# Designing a minibinder against RS21-C6

Our target was the bacterial RS21-C6 protein.

Target sequence: MNTLKENPTLADLQSQVKEFCEERGWNKNSNLVILSGLVEELGELTRAMRDYRGEWEQDGKESKKGQKHHLEGEFADVLNYLLDLANYFDIDLEKAYREKWEINQTRKWNNENKT

Starting minibinder: NELEAEEEMDEIVLFIILITIDIAEDMLENAEDEEEKEVLKEMKKQLKELAREVIEQIEEIEEEAEQQ

The predicted pose of the binder on its target:
């Protein structure tokens, strides 16, 4: 059983997911299968975000706690698929994030300027 | 402030969606199978719709902030 470190780095998370997938035989999944899972979870995350925001604007504070817990789970699911896909392509996520962050700081963010 | 936190969350999710689109584009560029290409094109379409939806949420939050 692989135990996650108390203060994992991004590299630690990538390694943990890689070991988890190898143990279950999921390391043979195609990139298309992994990407399909990520796309599905992104849709679920987006819905969870909308639901959480709508509940905040209503008087449902107690259901808000339950919906936040659900939202946290969807973030974790998305992260696992992203880590899995990054491992498939041998991508160093920390390095990629740093490079993209610098580019975005010099370019205004808007919905029409996608690479 | 809660509006700022909501906007930051949406911005993080948008960033993840855009990275995913970049990955799908790389896969499409290297794909040789026509069935794989068609699936990837459909996935890109779905991702772009999700990004648009999140952008709309960000715009709504910014509009609310301007009213305060």
């Amino acid at each position: 059983m692989n135990t996650l470190k108390e203060n994992p780095t991004l590299a630690d998370l990538q390694s943990q997911v890689k070991e988890f997938c190898e143990e279950r035989g999921w390391n043979k999944n195609s990139n298309l299968v992994i990407l399909s899972g990520l796309v599905e979870e992104l849709g679920e995350l987006t819905r969870a975000m909308r639901d959480y925001r709508g509940e905040w604007e209503q008087d449902g504070k107690e259901s808000k706690k339950g919906q936040k817990h659900h939202l946290e789970g969807e973030f974790a699911d998305v992260l696992n698929y992203l880590l899995d896909l990054a491992n498939y392509f041998d991508i160093d996520l920390e390095k990629a994030y740093r490079e993209k962050w610098e580019i975005n700081q010099t370019r205004k963010w808007n919905n029409e300027n996608k690479t | 402030n809660e509006l700022e936190a909501e906007e930051e969350m949406d911005e993080i999710v948008l960033f993840i969606i855009l990275i995913t689109i970049d990955i799908a584009e790389d896969m499409l560029e290297n794909a040789e199978d026509e069935e794989e290409k068609e699936v990837l094109k459909e996935m890109k379409k779905q991702l772009k719709e999700l990004a648009r939806e999140v952008i709309e949420q960000i715009e709504e939050i910014e509009e609310e902030a301007e009213q305060q």

All the structures here were modelled, so every effect on binding is a prediction rather than a measurement.

## Around the target's Met49 and Arg53

We began with leucine in place of Asp10, in the binder's first helix, and computed binding went up. Both side chains rested against the target's Met49, plausibly a better partner for nonpolar leucine. The cause was uncertain, though, because other contacts shifted: the binder's Val13 left Met49, while its Gln57 engaged the target's Thr46, Arg50 and Arg53. This variant became the parent sequence, the basis for further swaps.

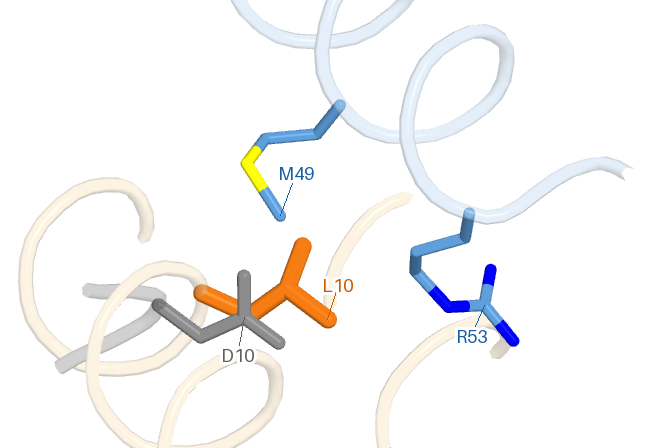
Leucine in place of Asp10 by the target's Met49 and Arg53, with the old side chain gray, the new one orange and target residues blue. The close-ups each come from a single predicted structure, whose polar contacts are dashed; the text follows the consensus of the predictions, so the two can differ.

Next came glutamine in place of the binder's Glu6, which left predicted affinity about level. Glutamine still lay against the target's Arg53 but gave up a salt bridge to Lys64, while the binder's Glu2 gained a hydrogen bond to the target's Tyr52. We kept Glu6.

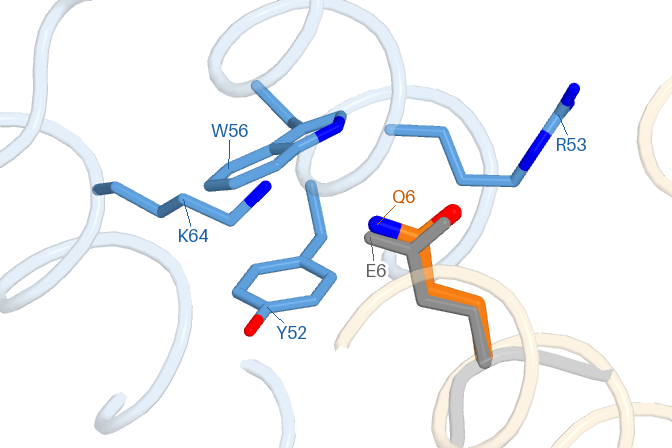
Glutamine in place of Glu6, with the target's Tyr52, Arg53, Trp56 and Lys64.

On the binder's second helix, asparagine in place of Gln57 was computed to be unfavorable. Glutamine had hydrogen-bonded to the target's Thr46 backbone and Arg53, and leaned on Arg50. Asparagine, one carbon shorter, only grazed Arg53 and Glu55. It probably lacked the reach, and Gln57 stayed.

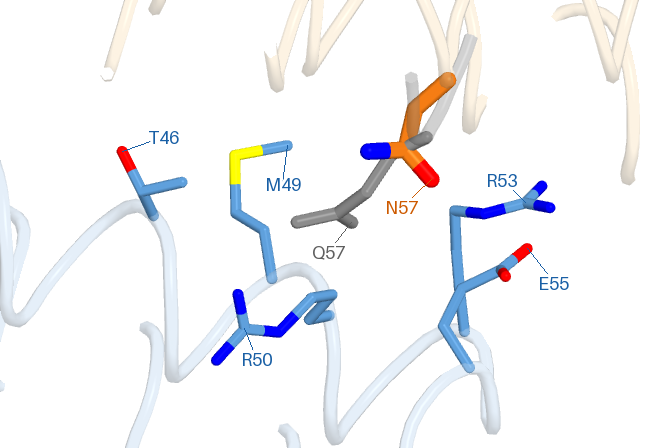
Asparagine in place of Gln57, with the target's Thr46, Met49, Arg50, Arg53 and Glu55.

## The middle of the first helix and the end of the second

With tryptophan in place of the binder's Thr20, the modelled interaction got far weaker. Threonine had nestled against the target's Leu38 and Leu42, whereas the variant could not be placed reliably on the target. Those leucines presumably left too little room for a double ring, and we dropped the swap.

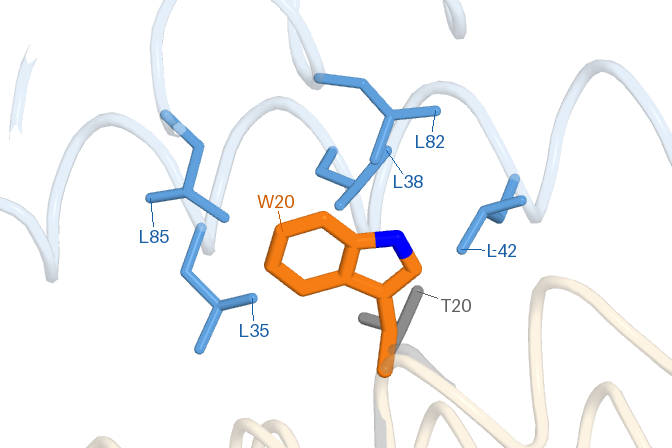
Tryptophan in place of Thr20, overlaid on the earlier pose among the target's Leu35, Leu38, Leu42, Leu82 and Leu85.

Back on the second helix, tyrosine in place of Gln57 underperformed badly in silico. It touched the target's Met49, Arg50 and Arg53, and traded glutamine's hydrogen bonds for one to the Met49 backbone. Notice that the binder's Glu53 and Val54 also lost contact with the target's Thr46. The stiff ring may have disturbed the helix's seating, despite new contacts elsewhere. The parent sequence stood.

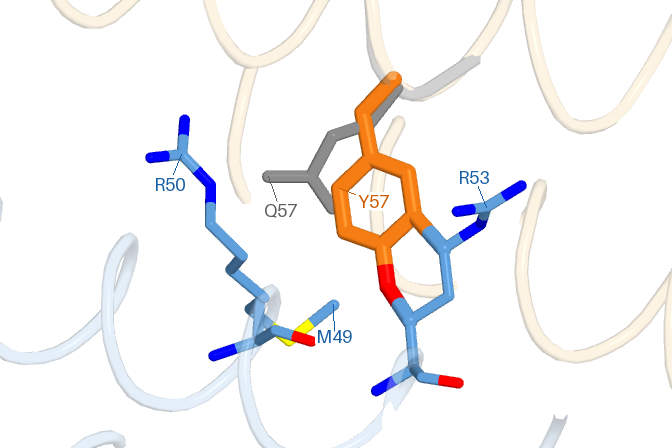
Tyrosine in place of Gln57, with the target's Met49, Arg50 and Arg53.

## The target's Tyr97, Lys100 and Trp101

The next trial paired isoleucine in place of the binder's Phe15 with histidine in place of its Lys48, and predicted affinity was higher. Phenylalanine had made no lasting contact, but the more compact isoleucine settled against the target's Tyr97, Lys100 and Trp101. The binder's Glu11 also gained a salt bridge to the target's Lys108. Position 48 had no steady partner before or after, which pointed toward isoleucine, although neither swap was tested alone. Both entered the parent sequence.

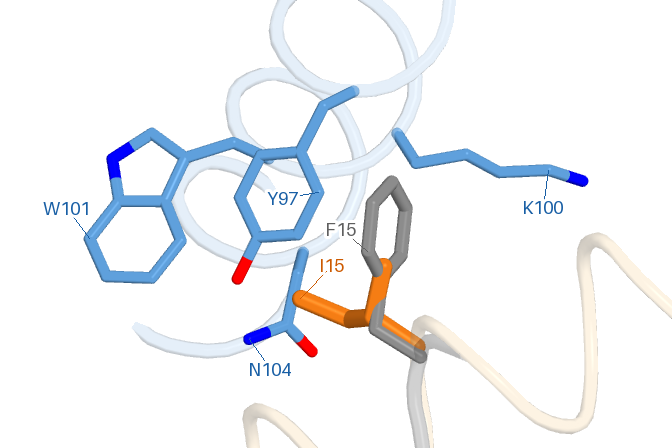
Isoleucine in place of Phe15, with the target's Tyr97, Lys100, Trp101 and Asn104.

## Along the two binder helices

On this new background, glutamine in place of the binder's Glu6 was computed to be neutral. Glutamate had touched the target's Met49 and Arg53, and glutamine retained only Arg53. The charge again seemed to matter little, and we left the position alone.

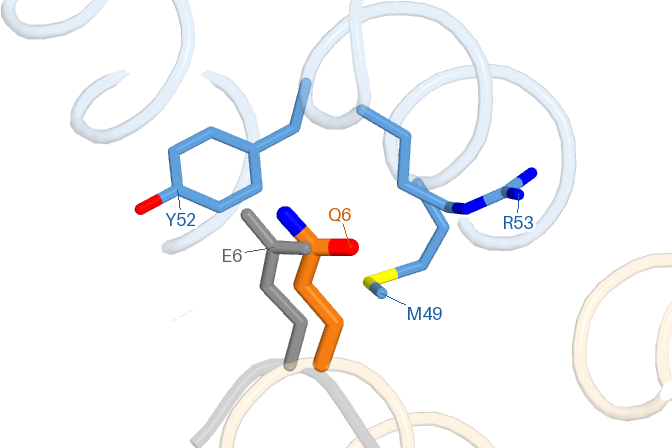
Glutamine in place of Glu6, with the target's Met49, Tyr52 and Arg53.

We then combined tyrosine in place of the binder's Leu50 with methionine in place of its Gln57; computed binding hardly moved. Tyrosine kept leucine's contacts with the target's Leu42 and Gly43 and added Val39. Methionine lost glutamine's hydrogen bonds but lay along the target's Met49, Arg50 and Arg53. Length and flexibility might therefore matter more at position 57 than the amide itself, though the pairing blurred that reading. Neither swap was kept.

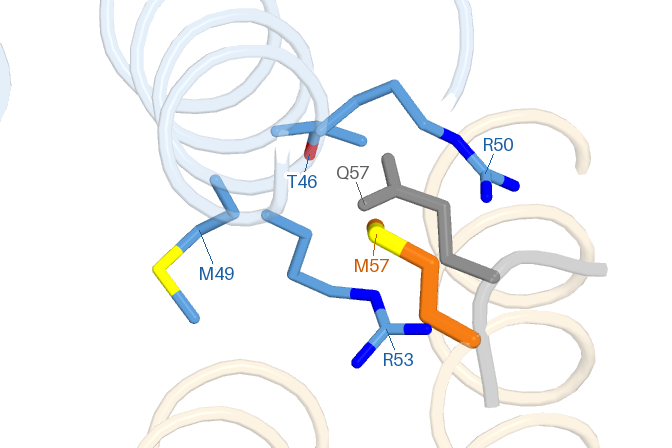
Methionine in place of Gln57, with the target's Thr46, Met49, Arg50 and Arg53.

Arginine in place of the binder's Thr20 sent computed binding sharply down. Where threonine had fitted against the target's Leu38 and Leu42, no trustworthy arrangement emerged. As with tryptophan, bulk was the likely problem, here compounded by a charge among nonpolar residues. Thr20 stayed.

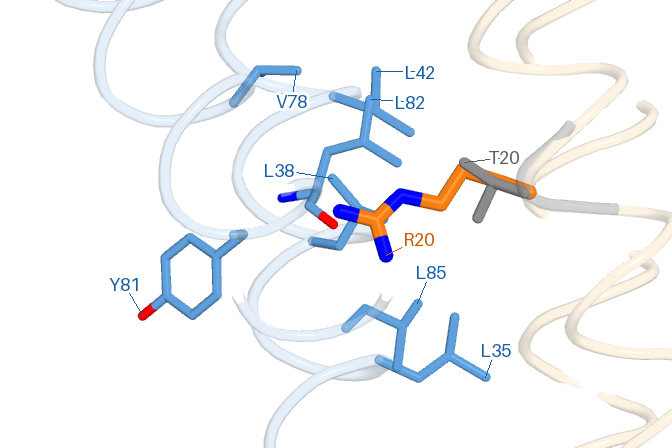
Arginine in place of Thr20, overlaid on the earlier pose near the target's Leu38, Leu42, Tyr81 and Leu85.

Asparagine in place of the binder's Asp22, together with proline in place of its Glu53, gave a much lower predicted affinity. Aspartate's salt bridge to the target's Lys100 disappeared, as did glutamate's contact with Thr46, and neither replacement found a steady partner. Proline also lacks the backbone hydrogen that a helix relies on, so it may have distorted the binder. We could not apportion the loss, and both swaps were discarded.

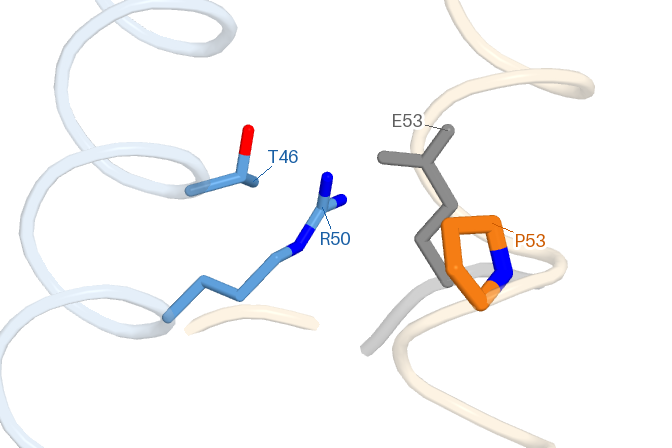
Proline in place of Glu53, with the target's Thr46 and Arg50.

## The target's helix from Leu32 to Thr46

With histidine in place of Met43, in the binder's second helix, the modelled interaction got stronger. Methionine had covered the target's Leu32, Leu35, Ser36 and Val39. Histidine let go of Leu32, kept the others and added a hydrogen bond to Ser36. A ring able both to pack and to bond seemed to suit this serine amid nonpolar neighbors. His43 joined the parent sequence.

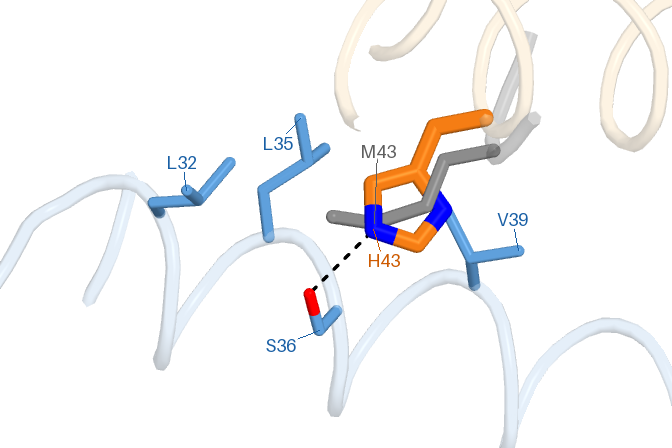
Histidine in place of Met43, with the target's Leu32, Leu35, Ser36 and Val39.

Tyrosine in place of the binder's Leu50, now alongside lysine in place of its Glu59, performed about like the parent sequence in silico. Tyrosine again extended the contact with the target's Leu42 and Gly43 to Val39. Position 59 had no regular target partner with either charge. We carried neither forward.

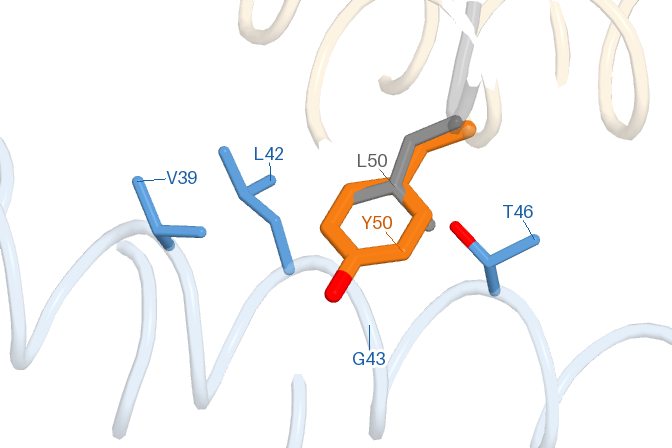
Tyrosine in place of Leu50, with the target's Val39, Leu42, Gly43 and Thr46.

What about tryptophan in place of the binder's Leu50? Predicted affinity was lower, although it touched the same target residues as tyrosine. Far away, the binder's Glu2 lost a salt bridge to the target's Lys64, and its Glu6 gained one to the target's Arg53. The contacts gave no clear explanation; the larger ring may simply have fitted less well. We set it aside.

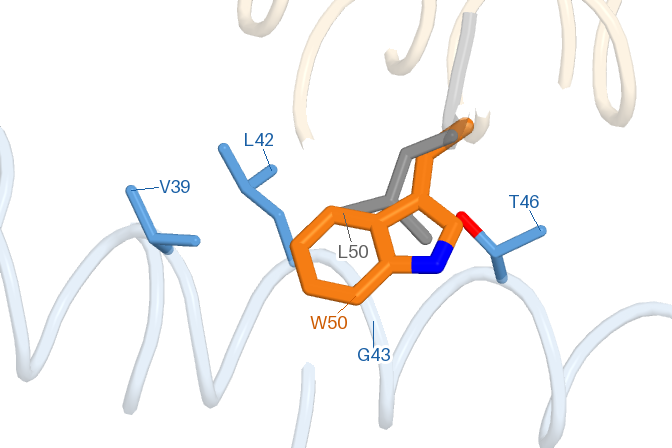
Tryptophan in place of Leu50, with the target's Val39, Leu42, Gly43 and Thr46.

Taken alone, tyrosine in place of the binder's Leu50 left the modelled interaction essentially unchanged. It still added the target's Val39 to Leu42 and Gly43, so touching more of the target brought no evident benefit here. Leucine remained.

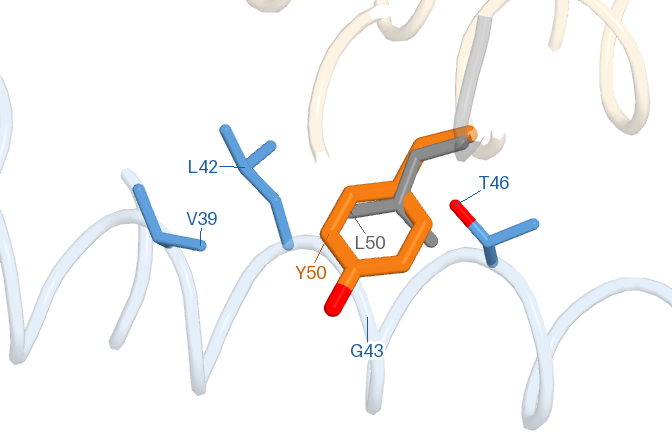
Tyrosine in place of Leu50 as a single swap, with the target's Val39, Leu42, Gly43 and Thr46.

## Beside the target's Lys100

Lysine in place of Leu18, in the binder's first helix, underperformed in silico. Leucine had rested on the target's Lys100, but lysine made no stable contact, and the binder's Ile15 came away from the target's Tyr97, Lys100 and Trp101. Repulsion between the lysines could have opened this whole patch. The swap was not retained.

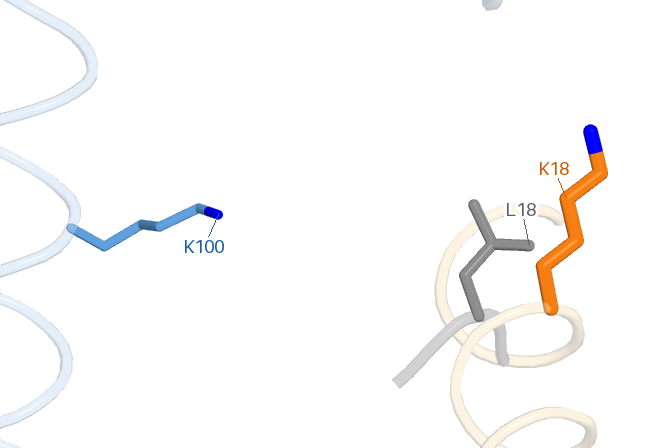
Lysine in place of Leu18, with the target's Lys100.

Glutamine in place of the binder's Leu18, paired with leucine in place of its Val39, was computed to be favorable. Uncharged glutamine preserved the contact with the target's Lys100 and added a hydrogen bond to Asn104. On the second helix, leucine met the target's Leu32 just as valine had. Either the new bond or a fuller nonpolar fit could have helped, and both swaps passed into the parent sequence.

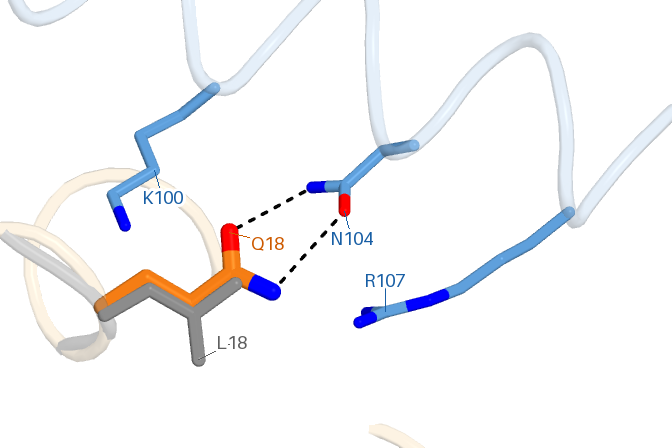
Glutamine in place of Leu18, with the target's Lys100, Asn104 and Arg107.

## Near the ends of the helices

We tried aspartate in place of the binder's Leu10 with arginine in place of its Glu36, and predicted affinity was much the same. Aspartate kept the contact with the target's Met49 and added a salt bridge to Arg53. Arginine exchanged glutamate's contact with the target's Leu32 for a hydrogen bond to Asn31. These polar contacts may have offset the loss of leucine, so its advantage in the first trial could depend on context. The parent sequence was unchanged.

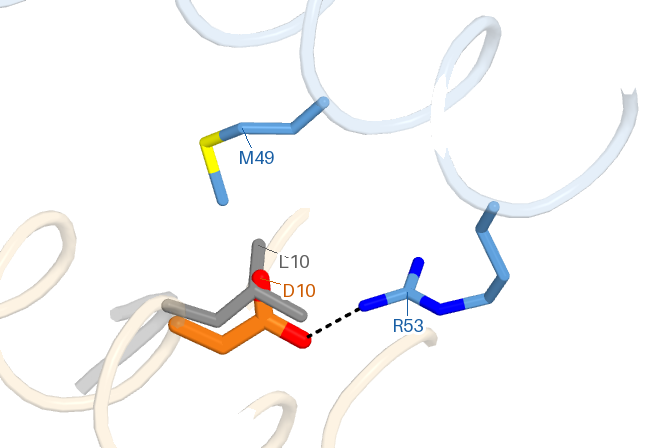
Aspartate in place of Leu10, with the target's Met49 and Arg53.

Arginine in place of the binder's Glu2 was computed to make little difference. Glutamate's hydrogen bond to the target's Tyr52 vanished with nothing to replace it, suggesting that this bond at the helix tip contributed little. We stayed with glutamate.

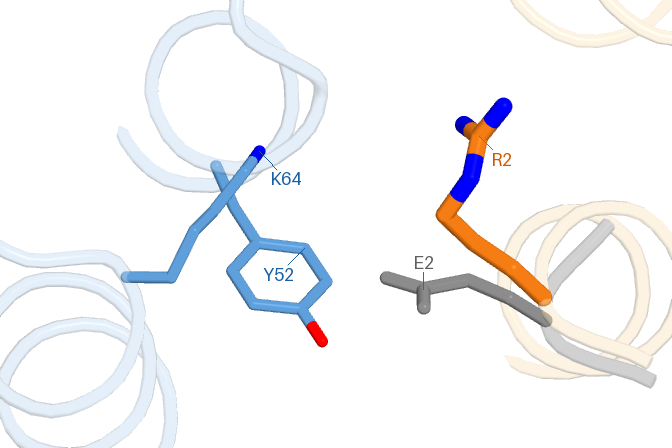
Arginine in place of Glu2, with the target's Tyr52 and Lys64.

With aspartate in place of the binder's Glu36, computed binding held roughly steady. The shorter acid still touched the target's Leu32, so length seemed unimportant here. This swap was not adopted.

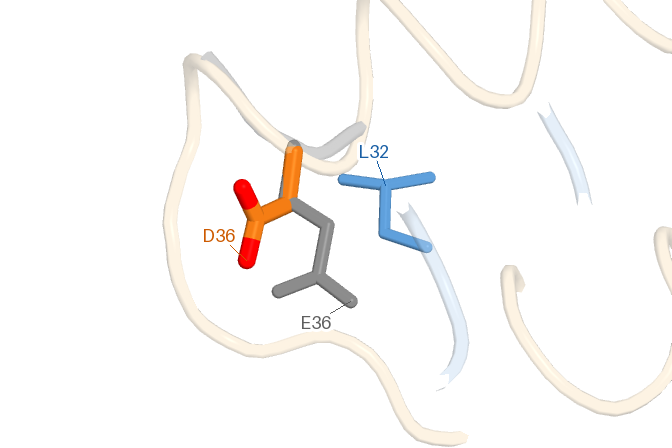
Aspartate in place of Glu36, with the target's Leu32.

## The whole interface

The best design overall carried Leu10, Ile15, Gln18, Leu39, His43 and His48. It far outperformed the starting binder in silico, and its interface was predicted with confidence.

Final sequence: NELEAEEEMLEIVLIIIQITIDIAEDMLENAEDEEEKELLKEHKKQLHELAREVIEQIEEIEEEAEQQ

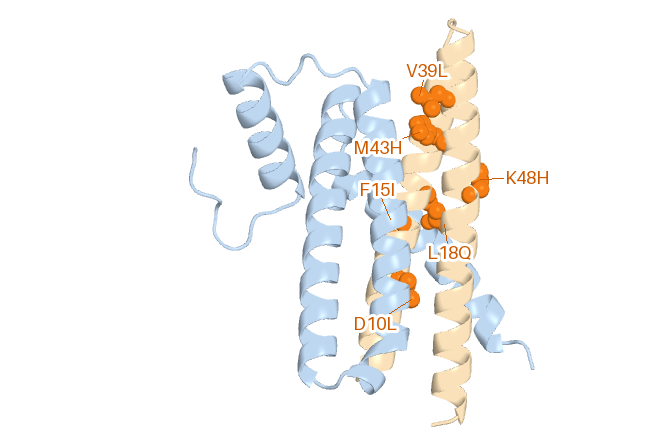
The whole final complex, with the target pale blue, the binder pale orange and side chains that differ from the start as orange spheres.

So what did this target want? The predictions favored a largely nonpolar core. The binder's Met9, Val13, Ile16, Ile17, Ile23 and Met27, never themselves varied, covered a surface including the target's Leu35, Leu42, Phe75, Leu82 and Phe89. Within that core, binder position 20 appeared to need something small, like threonine. Leucine served at position 10, though aspartate was tolerated in one pairing, and leucine or tyrosine served at 50.

Around the core, the models favored histidine at binder position 43, bonded to the target's Ser36, and a long, flexible side chain such as glutamine at 57, reaching the target's Arg50 and Arg53. Facing the target's Lys100, they favored compact, nonpolar isoleucine at binder position 15, uncharged glutamine at 18 and probably an acid at 22, all on evidence from paired swaps. Binder positions 2, 6 and 36 tolerated the changes tried.

The predictions argued against bulk at binder position 20, tryptophan at 50, a short or aromatic side chain at 57, a positive charge at 18 and, less certainly, proline within the second helix.